An isoleucine sits on a helix of the target, a LUD domain-containing protein from Actinomycetes, and forms a small nonpolar patch with a neighboring leucine and proline. Polar and acidic residues flank the patch, and a 92-residue minibinder lays a β-sheet across it. All structures and effects on binding described here are predictions rather than measurements, and they may be mistaken.

Target sequence: MERAADALAARGFGVEILADLDAVRARVRELVAEDESVYTTASETLRLSGIDEDLNSDRYPGAVKPQVLIMDREAEADEIRHLLATPDVVIGSAVALTETGSLLVASGSGSQLPAYTGGAARAIWIVGAQKVVPDLSAAMRRLEEHALPLETARTESAYGVPSTVSQLVVFHAPTRFTEGIVLLLREAVGH

Starting binder sequence: GLIDKVKNAKLVFTKSYNIIDPEDGKDKRVTLRYMIIYKAPDVYTLLEAKRKDNAKGKTVKRELLLSDITKQQAEDLIDEKLDEGFSYEFVN

Predicted structure:
């Protein structure tokens, strides 16, 4: 874990190691101002921690997901794309984090990727200890042999369809226009 | 009733109307939407949205309110919006 944190920090990410979900939940409250727009991506980590509920409450009037939820998906499709792409903060998890200092984000829908790849002012990743792997080859094995089967079970239960990886993004550094922050969790959480 | 179906889908009410906007004197179209989401036997999330579009169809203002309401409040809201002529649909 410390090796991965050091490698990410050397590549320009902010990195914090936190003991448990309660510590991460409290830290996210400090990192996201109530007047910022925030996009919470689909993540078991965010669900189990209570962060998704916190950031999509009336305390955060700029929360993207409640606004998108009530919009007309056909008539307002362009506006939805803009809201998802340019929040002040995007927050979610990663499928893997390498000891060489890289982050991997997989997406079926692609909806979170514009914000993460340059649309947001700040990108926050919450990553459990079990997702730290030696290198990119190990990260790809973890995605295909562990994370995708678990996410497919969830989406089949919730929506009746399997999850797919339509896009995979490897982050080697944040851009100079997007602050990148990694919250490493000593406990195992998520997929 | 409609409330019984909310356990399995979100209920959305929609109504639109035209105004002359007092802020700039121009024609606008206002769309009101109400969404009821089941959380627990006596807890429903209510989303209330107001959107204002200019004559070209571009949104110039959005407002959103989120609150939790009881089952009775949700039932009362359903009756009210039907009486006020809102269309409705179930989503998800």
């Amino acid at each position: 874990m410390e090796r991965a944190a050091d490698a990410l920090a050397a590549r320009g990410f902010g990195v914090e190691i936190l003991a448990d979900l309660d510590a991460v939940r409290a830290r996210v409250r400090e990192l996201v101002a109530e007047d910022e727009s925030v996009y919470t991506t689909a993540s078991e980590t965010l669900r189990l921690s209570g962060i998704d509920e916190d950031l999509n409450s009336d305390r955060y009037p700029g929360a993207v997901k409640p606004q998108v939820l009530i919009m007309d998906r056909e008539a307002e499709a362009d506006e939805i794309r803009h809201l998802l792409a340019t929040p002040d903060v995007v927050i979610g998890s990663a499928v893997a984090l390498t000891e060489t200092g890289s982050l991997l984000v997989a997406s079926g829908s692609g909806s979170q990727l514009p914000a993460y790849t340059g649309g947001a002012a700040r990108a926050i990743w919450i990553v459990g200890a079990q997702k730290v792997v030696p290198d990119l080859s190990a990260a790809m094995r973890r995605l295909e042999e562990h994370a995708l089967p678990l996410e497919t079970a969830r989406t089949e239960s919730a929506y009746g369809v399997p999850s797919t990886v339509s896009q995979l993004v490897v982050f080697h550094a944040p851009t100079r226009f997007t602050e990148g922050i990694v919250l490493l969790l000593r406990e195992a959480v998520g997929h | 009733g409609l409330i019984d179906k909310v356990k399995n889908a979100k209920l959305v009410f929609t109504k639109s109307y035209n105004i002359i906007d007092p802020e700039d004197g121009k024609d606008k179209r206002v769309t009101l939407r109400y969404m009821i989401i089941y959380k627990a036997p006596d807890v429903y999330t209510l989303l209330e949205a107001k959107r204002k579009d200019n004559a070209k169809g571009k949104t110039v203002k959005r407002e959103l309110l989120l609150s939790d309401i009881t089952k009775q409040q949700a039932e009362d809201l359903i009756d009210e919006k039907l009486d006020e002529g809102f269309s409705y649909e179930f989503v998800n």

That isoleucine is target Ile70. In the starting design, binder Met35 and Leu47 cover both it and target Leu69, with binder Ala49 against Ile70 and Lys10 against Leu69. Binder Arg33 hydrogen-bonds to the target backbone at Ile70 and Met71. On one flank, binder Arg51 and Arg62 form salt bridges with target Glu76; on the other, binder Leu64 and Leu66 meet target Pro66. Each design is made from, and compared with, the best one so far, called the parent. Replacements are always in the binder.

The first design combines K10L in strand 1 with E48R in strand 3, and ranks far lower than the parent. Binder Lys10 lies against target Leu69 in the parent, while binder Glu48 only grazes target Ile70. The variant cannot be placed reliably on the target, so its contacts are unknown, and either replacement could be responsible.

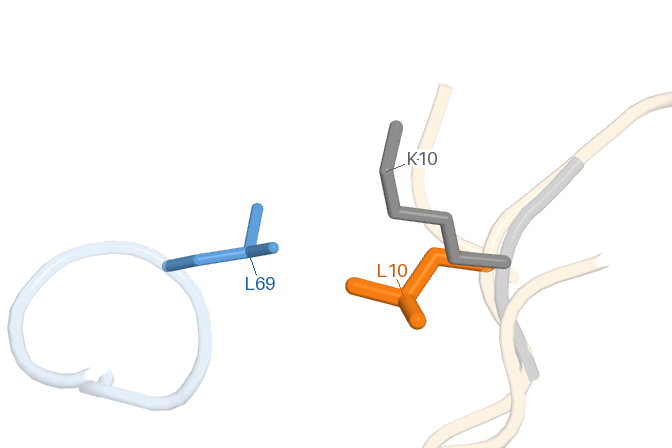
K10L near target Leu69, with the variant laid onto the parent's pose, the old side chain in gray, the new one in orange and the target residue in blue. Only one of the repeated predictions is pictured each time, with dashes for its possible hydrogen bonds; the text follows the consensus of the predictions, so the two can differ.

With R51H in strand 3, predicted binding is greatly reduced. The parent's Arg51 rests against target Glu76 and pairs with its charge, whereas the variant has no dependable binding position. Histidine is shorter than arginine and mostly uncharged at neutral pH, so loss of the salt bridge is a likely cause.

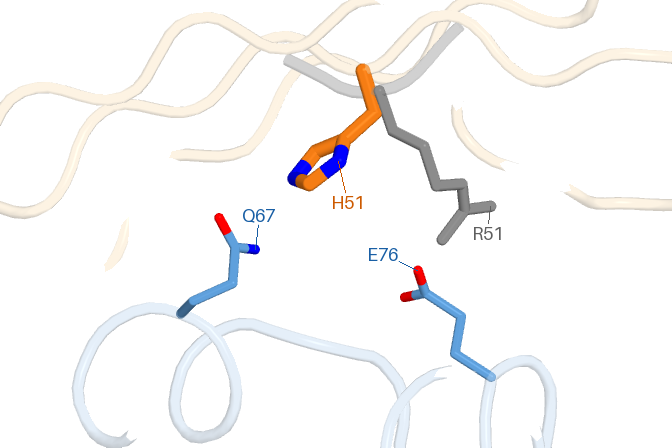
R51H overlaid on the parent's pose, with target Gln67 and Glu76.

V12L in strand 1 and L77F in helix 2 leave predicted binding essentially unchanged. Neither original residue touches the target consistently, and of the new ones only Leu12 brushes target Ile70. Binder Arg33 gains a salt bridge with target Asp72, and binder Leu66 reaches target Ser57, but extra contacts need not mean a better design. The parent is kept.

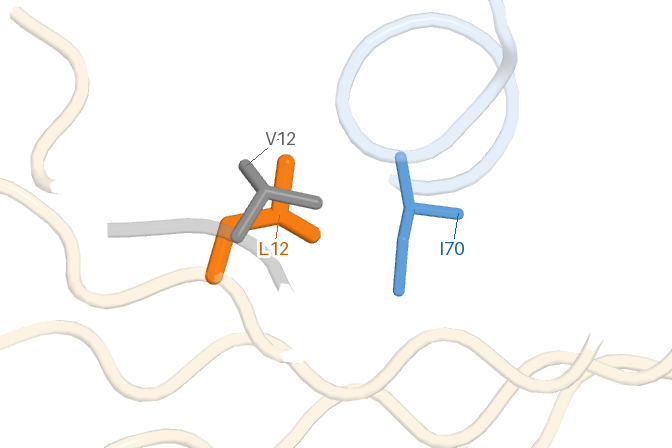
V12L beside target Ile70.

The pairing of R51F with R62P in strand 4 is computed to be strongly unfavorable. It removes both salt bridges to target Glu76, along with binder Arg62's contact with target Met71, and no reliable complex emerges. Neither new residue carries a charge, and proline, lacking a backbone NH, may also disturb the strand. These effects cannot be separated here.

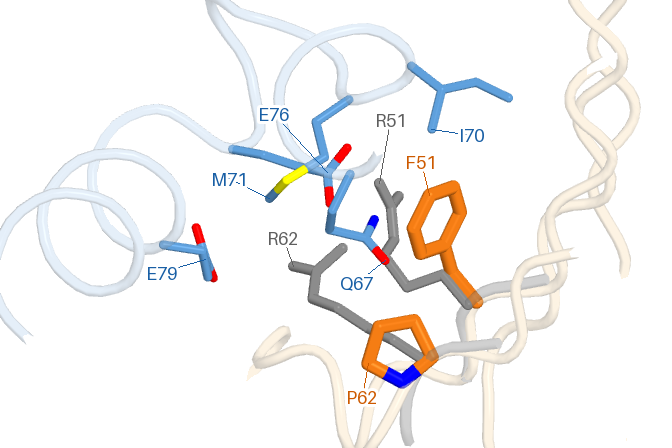
R51F and R62P overlaid on the parent's pose, with target Gln67, Ile70, Met71, Glu76 and Glu79.

A design with Y34I in strand 2 and L66Q in strand 4 ranks higher. Binder position 34 only skims target Ile70, before and after. At position 66, leucine's contact with target Pro66 gives way to a glutamine that hydrogen-bonds to the backbone of target Asn56 and lies against Asp58. An amide plausibly suits this polar rim, although the comparison cannot divide the credit. Both replacements enter the parent.

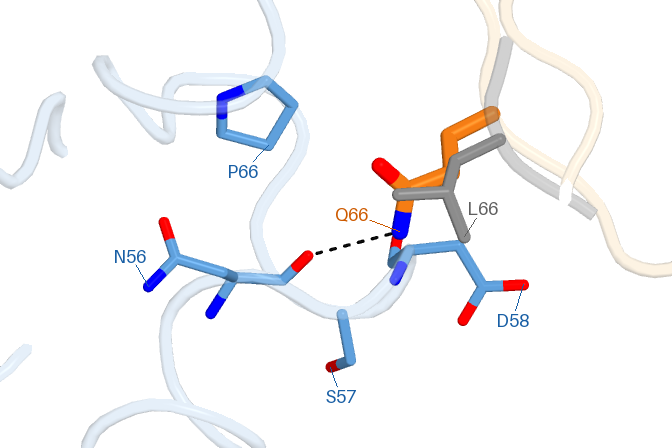
L66Q with target Asn56, Ser57, Asp58 and Pro66.

Predicted binding is sharply reduced by R33H in strand 2 together with R62N. In the parent, binder Arg33 hydrogen-bonds to the backbone of target Ile70 and touches Asp72, while binder Arg62 runs along target Gln67 and pairs with Glu76. The variant's placement is uncertain. Both replacements give up length and positive charge, which probably matter beside these acidic residues.

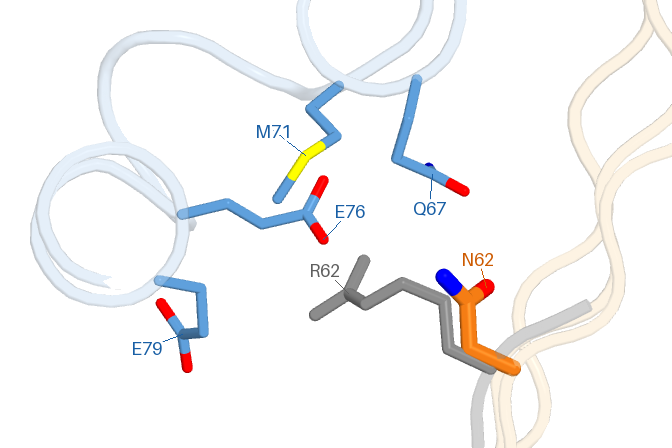
R62N overlaid on the parent's pose, with target Gln67, Met71, Glu76 and Glu79.

M35L, in strand 2, is computed to be unfavorable. Leucine touches target Leu69 and Ile70 just as methionine does, and binder Leu64 even gains contact with Ile70, so the contacts do not explain the loss. Perhaps the flexible, unbranched methionine fits the patch more closely than branched leucine can.

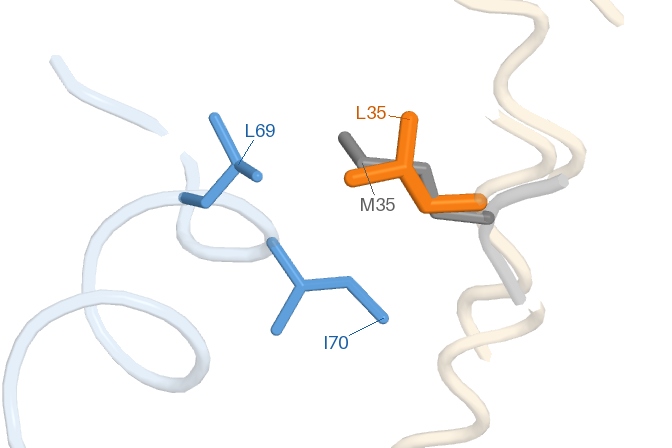
M35L against target Leu69 and Ile70.

The design carrying E48I alone ranks far lower. Binder Glu48 has only a glancing contact with target Ile70, yet the variant settles into no trustworthy pose. The interface offers no clear reason. Since neighbors in a strand point in opposite directions, this glutamate between binder Leu47 and Ala49 may instead support the binder's fold from the other face of the sheet.

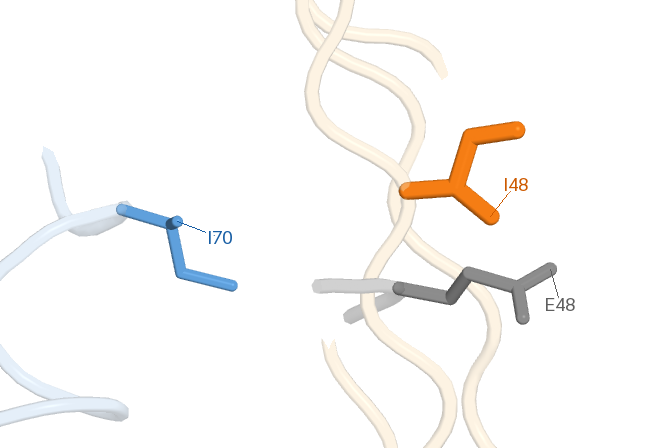
E48I with target Ile70.

With D53A in strand 3 and D68T in strand 4, predicted binding is improved. Neither position holds a consistent target contact before or after. The gains appear elsewhere: binder Thr59, in a loop, hydrogen-bonds to target Glu79, and binder Gln66 meets target Ser57. Removing negative charge may ease the approach to an acidic surface, though the share of each replacement is unknown. Both are carried forward.

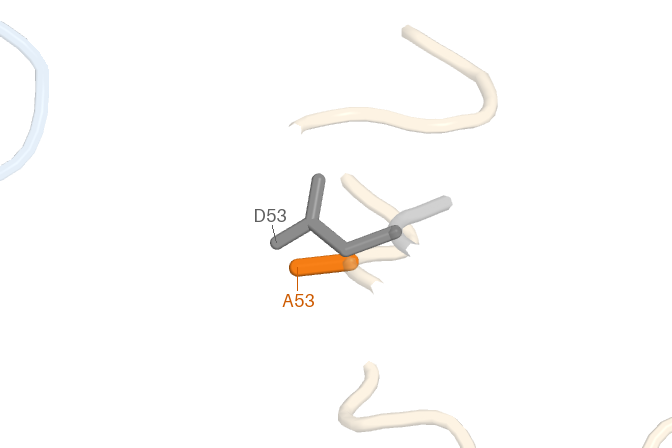
D53A, with no target residue close enough to be drawn.

I34Y restores the starting tyrosine, and the design ranks lower. Either side chain makes only marginal contact with target Ile70, so direct contacts do not account for the difference. The reversal does show that isoleucine is preferred here in its own right, possibly because β-branched residues favor strand geometry. Ile34 stays.

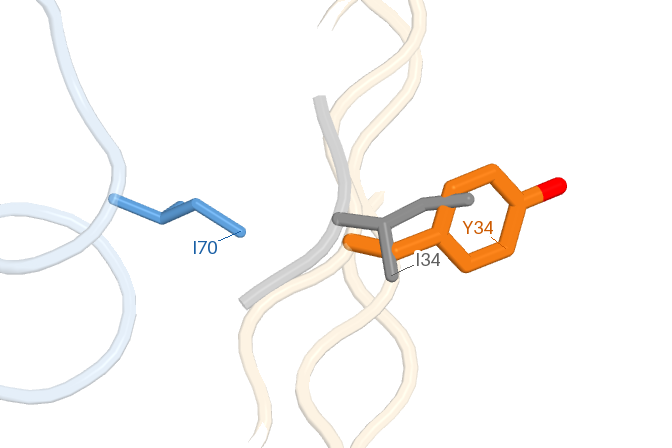
I34Y near target Ile70.

Combining K10P with Q66M is computed to be highly unfavorable. Proline loses lysine's contact with target Leu69 and may distort strand 1. Methionine spreads over target Asn56, Ser57, Asp58 and Pro66 but lacks glutamine's hydrogen bond to the backbone, and binder Leu64 loses touch with target Pro66. This design alone cannot say which replacement costs more.

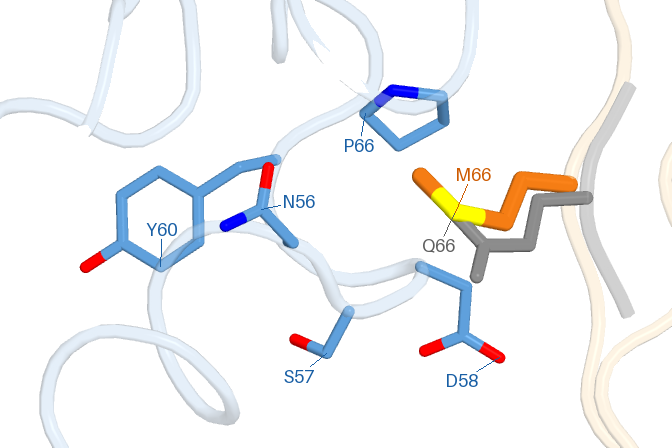
Q66M with target Asn56, Ser57, Asp58, Tyr60 and Pro66.

When T59N accompanies Q66T, predicted binding is reduced. Binder Asn59 does not keep threonine's hydrogen bond to target Glu79. Binder Thr66, shorter than glutamine, loses the bond to target Asn56 and hardly reaches Asp58. Elsewhere, binder Leu47 gains contact with target Leu69, while binder Arg51 sits less closely against target Glu76. The loss of a hydrogen bond on each flank is a reasonable explanation.

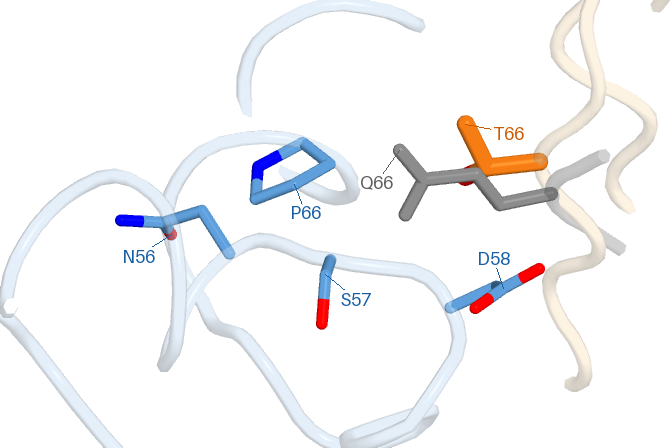
Q66T with target Asn56, Ser57, Asp58 and Pro66.

A design with T59H and R62H ranks far lower. Binder His59 keeps the hydrogen bond to target Glu79 and also touches Glu76. Binder His62 still meets target Gln67 but lacks the salt bridge that arginine makes, in this parent, with target Glu79. Binder Gln66 also slips off target Ser57. The missing charge is the most apparent loss, though neither histidine is tested alone.

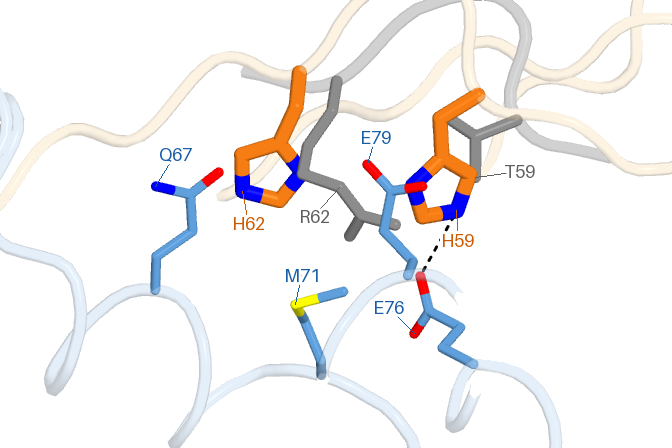
T59H and R62H with target Gln67, Met71, Glu76 and Glu79.

With L64F in strand 4, predicted binding is greatly improved. Phenylalanine keeps leucine's contacts with target Pro66 and Gln67 and extends to Ile70, suggesting that its broad ring covers this face of the helix more fully. Other binder residues adjust: Leu47 gains contact with target Leu69, Arg51 hydrogen-bonds to the backbone of target Ala75, and Arg62 now hydrogen-bonds to target Gln67 instead of simply resting on it. Binder Gln66 gives up its contact with target Ser57. This design becomes the parent.

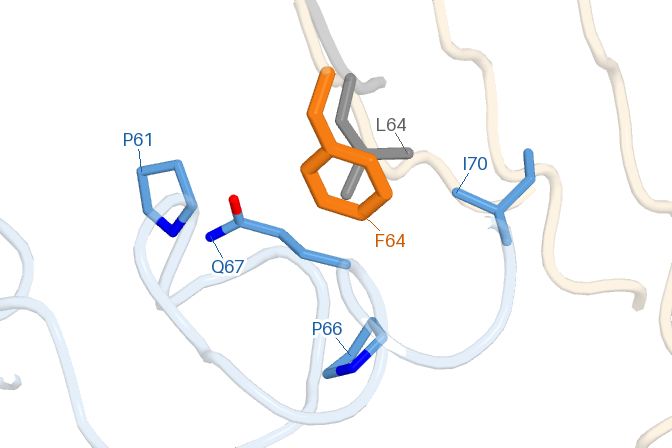
L64F with target Pro61, Pro66, Gln67 and Ile70.

The adjacent replacements L47F and E48K are computed to be unfavorable. Binder Phe47 touches the same target residues as leucine, namely Pro66, Leu69 and Ile70, so the larger ring reaches nothing new. Position 48 reverses its charge while remaining at the fringe of target Ile70. A new salt bridge between binder Lys58 and target Asp78 does not compensate. Crowding at position 47 or the loss of Glu48 could be responsible.

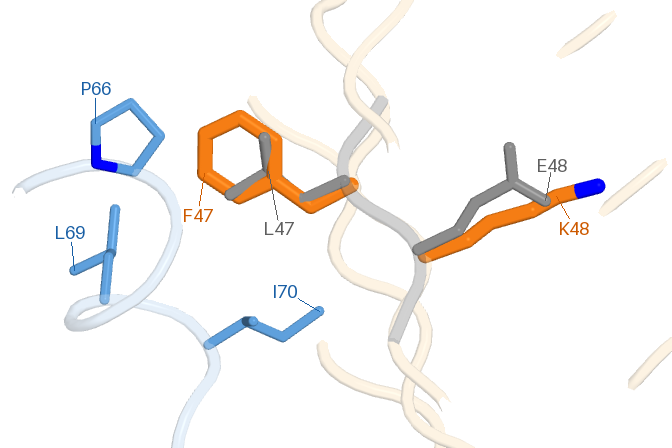
L47F and E48K with target Pro66, Leu69 and Ile70.

R62K with F64H gives a design that ranks far lower. Lysine forms a salt bridge with target Glu76 but surrenders arginine's hydrogen bond to Gln67 and contact with Met71. Histidine retains only target Gln67, leaving Pro66 and Ile70, while binder Gln66 gains a hydrogen bond to the backbone of target Ser57. A smaller, polar ring probably suits the nonpolar patch poorly, though the lysine may share the blame.

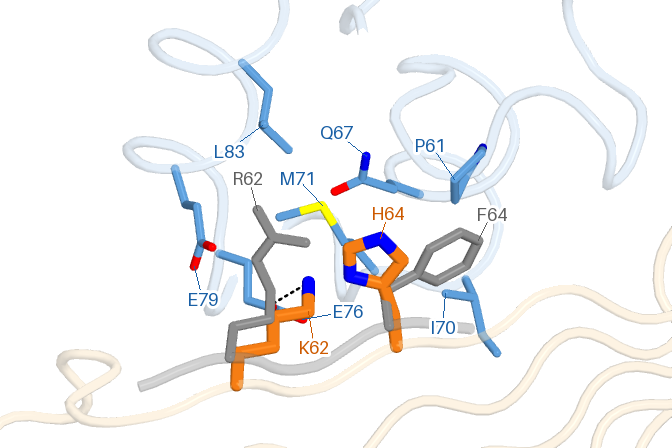
R62K and F64H with target Pro61, Gln67, Ile70, Met71, Glu76, Glu79 and Leu83.

Q66M on its own leaves predicted binding about unchanged, and the parent keeps its glutamine. Methionine loses the hydrogen bond to the backbone of target Asn56 but lies along Asn56, Ser57, Asp58 and Pro66, apparently an even trade. This points to K10P as the likelier cause of the earlier loss with K10P and Q66M, although the parent has since changed.

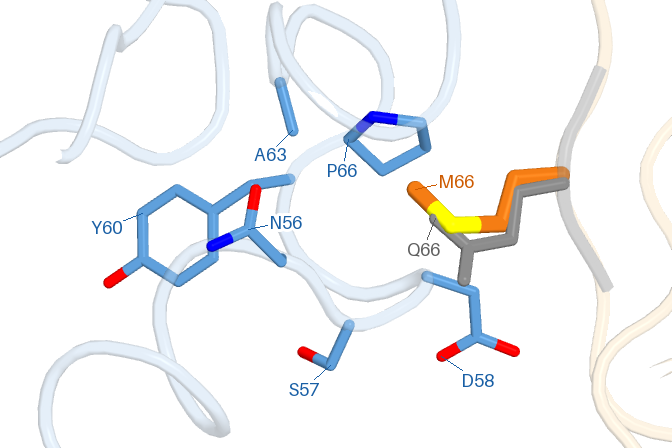
Q66M with target Asn56, Ser57, Asp58, Tyr60, Ala63 and Pro66.

Predicted binding is reduced when R51H is joined by the loop replacement G57M. Binder His51 still touches target Glu76 but makes neither the salt bridge nor the hydrogen bond to the backbone of target Ala75. Binder Met57 loses glycine's faint contact with Ala75. Its contribution is unresolved, but the result agrees with R51H alone in suggesting that arginine's reach and charge matter here.

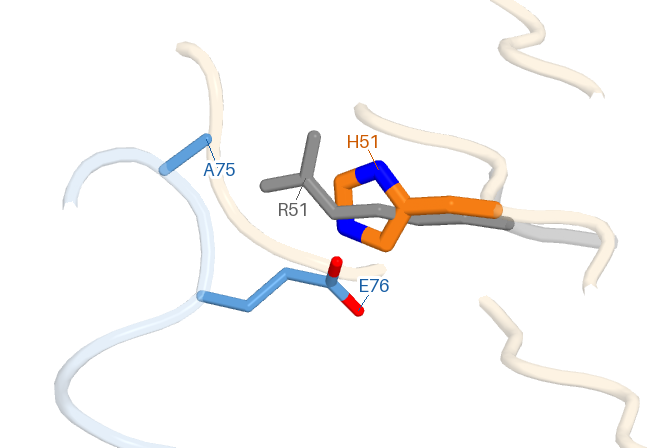
R51H with target Ala75 and Glu76.

The best design overall carries Y34I, D53A, L64F, L66Q and D68T. It ranks far higher than the start, and its interface is predicted with confidence. In this complex, binder Thr68 also hydrogen-bonds to target Asp58 through both backbone and side chain.

Final binder sequence: GLIDKVKNAKLVFTKSYNIIDPEDGKDKRVTLRIMIIYKAPDVYTLLEAKRKANAKGKTVKREFLQSTITKQQAEDLIDEKLDEGFSYEFVN

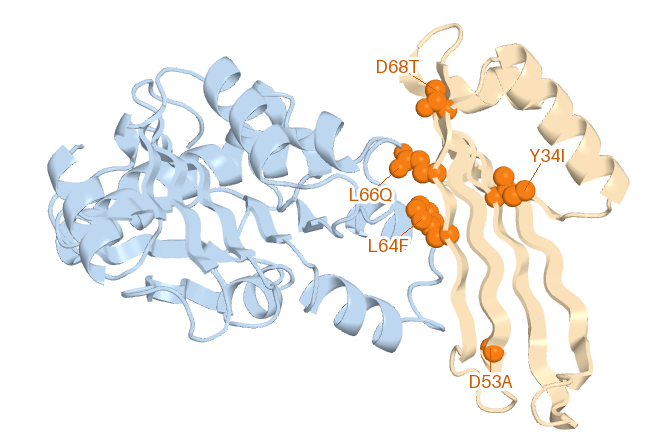
The whole final complex, with the target in pale blue, the binder in pale orange and the side chains that differ from the start as orange spheres.

Against this target, the predictions favor a closely fitted nonpolar cover over Pro66, Leu69 and Ile70. The binder supplies it with flexible Met35, aliphatic Leu47, small Ala49 and aromatic Phe64, the clearest single gain, with Lys10 alongside. Around that center they favor long, positively charged arginines: binder Arg33 at the backbone of target Ile70, Arg51 at target Ala75 and Glu76, and Arg62 at target Gln67, although only Arg51 is tested alone. At the rims, binder Thr59 and Thr68 offer hydrogen bonds to target Glu79 and Asp58, and binder position 66 accepts a long side chain, either glutamine or methionine.

Behind the interface, the predictions favor keeping binder Ile34 and Glu48 and replacing the aspartate pair at positions 53 and 68. They argue against shortening the arginines or putting leucine at position 35. With less certainty, because these replacements come paired with others, they also disfavor proline in the strands, a bulky ring at position 47, a polar ring at position 64 and a short side chain at position 66.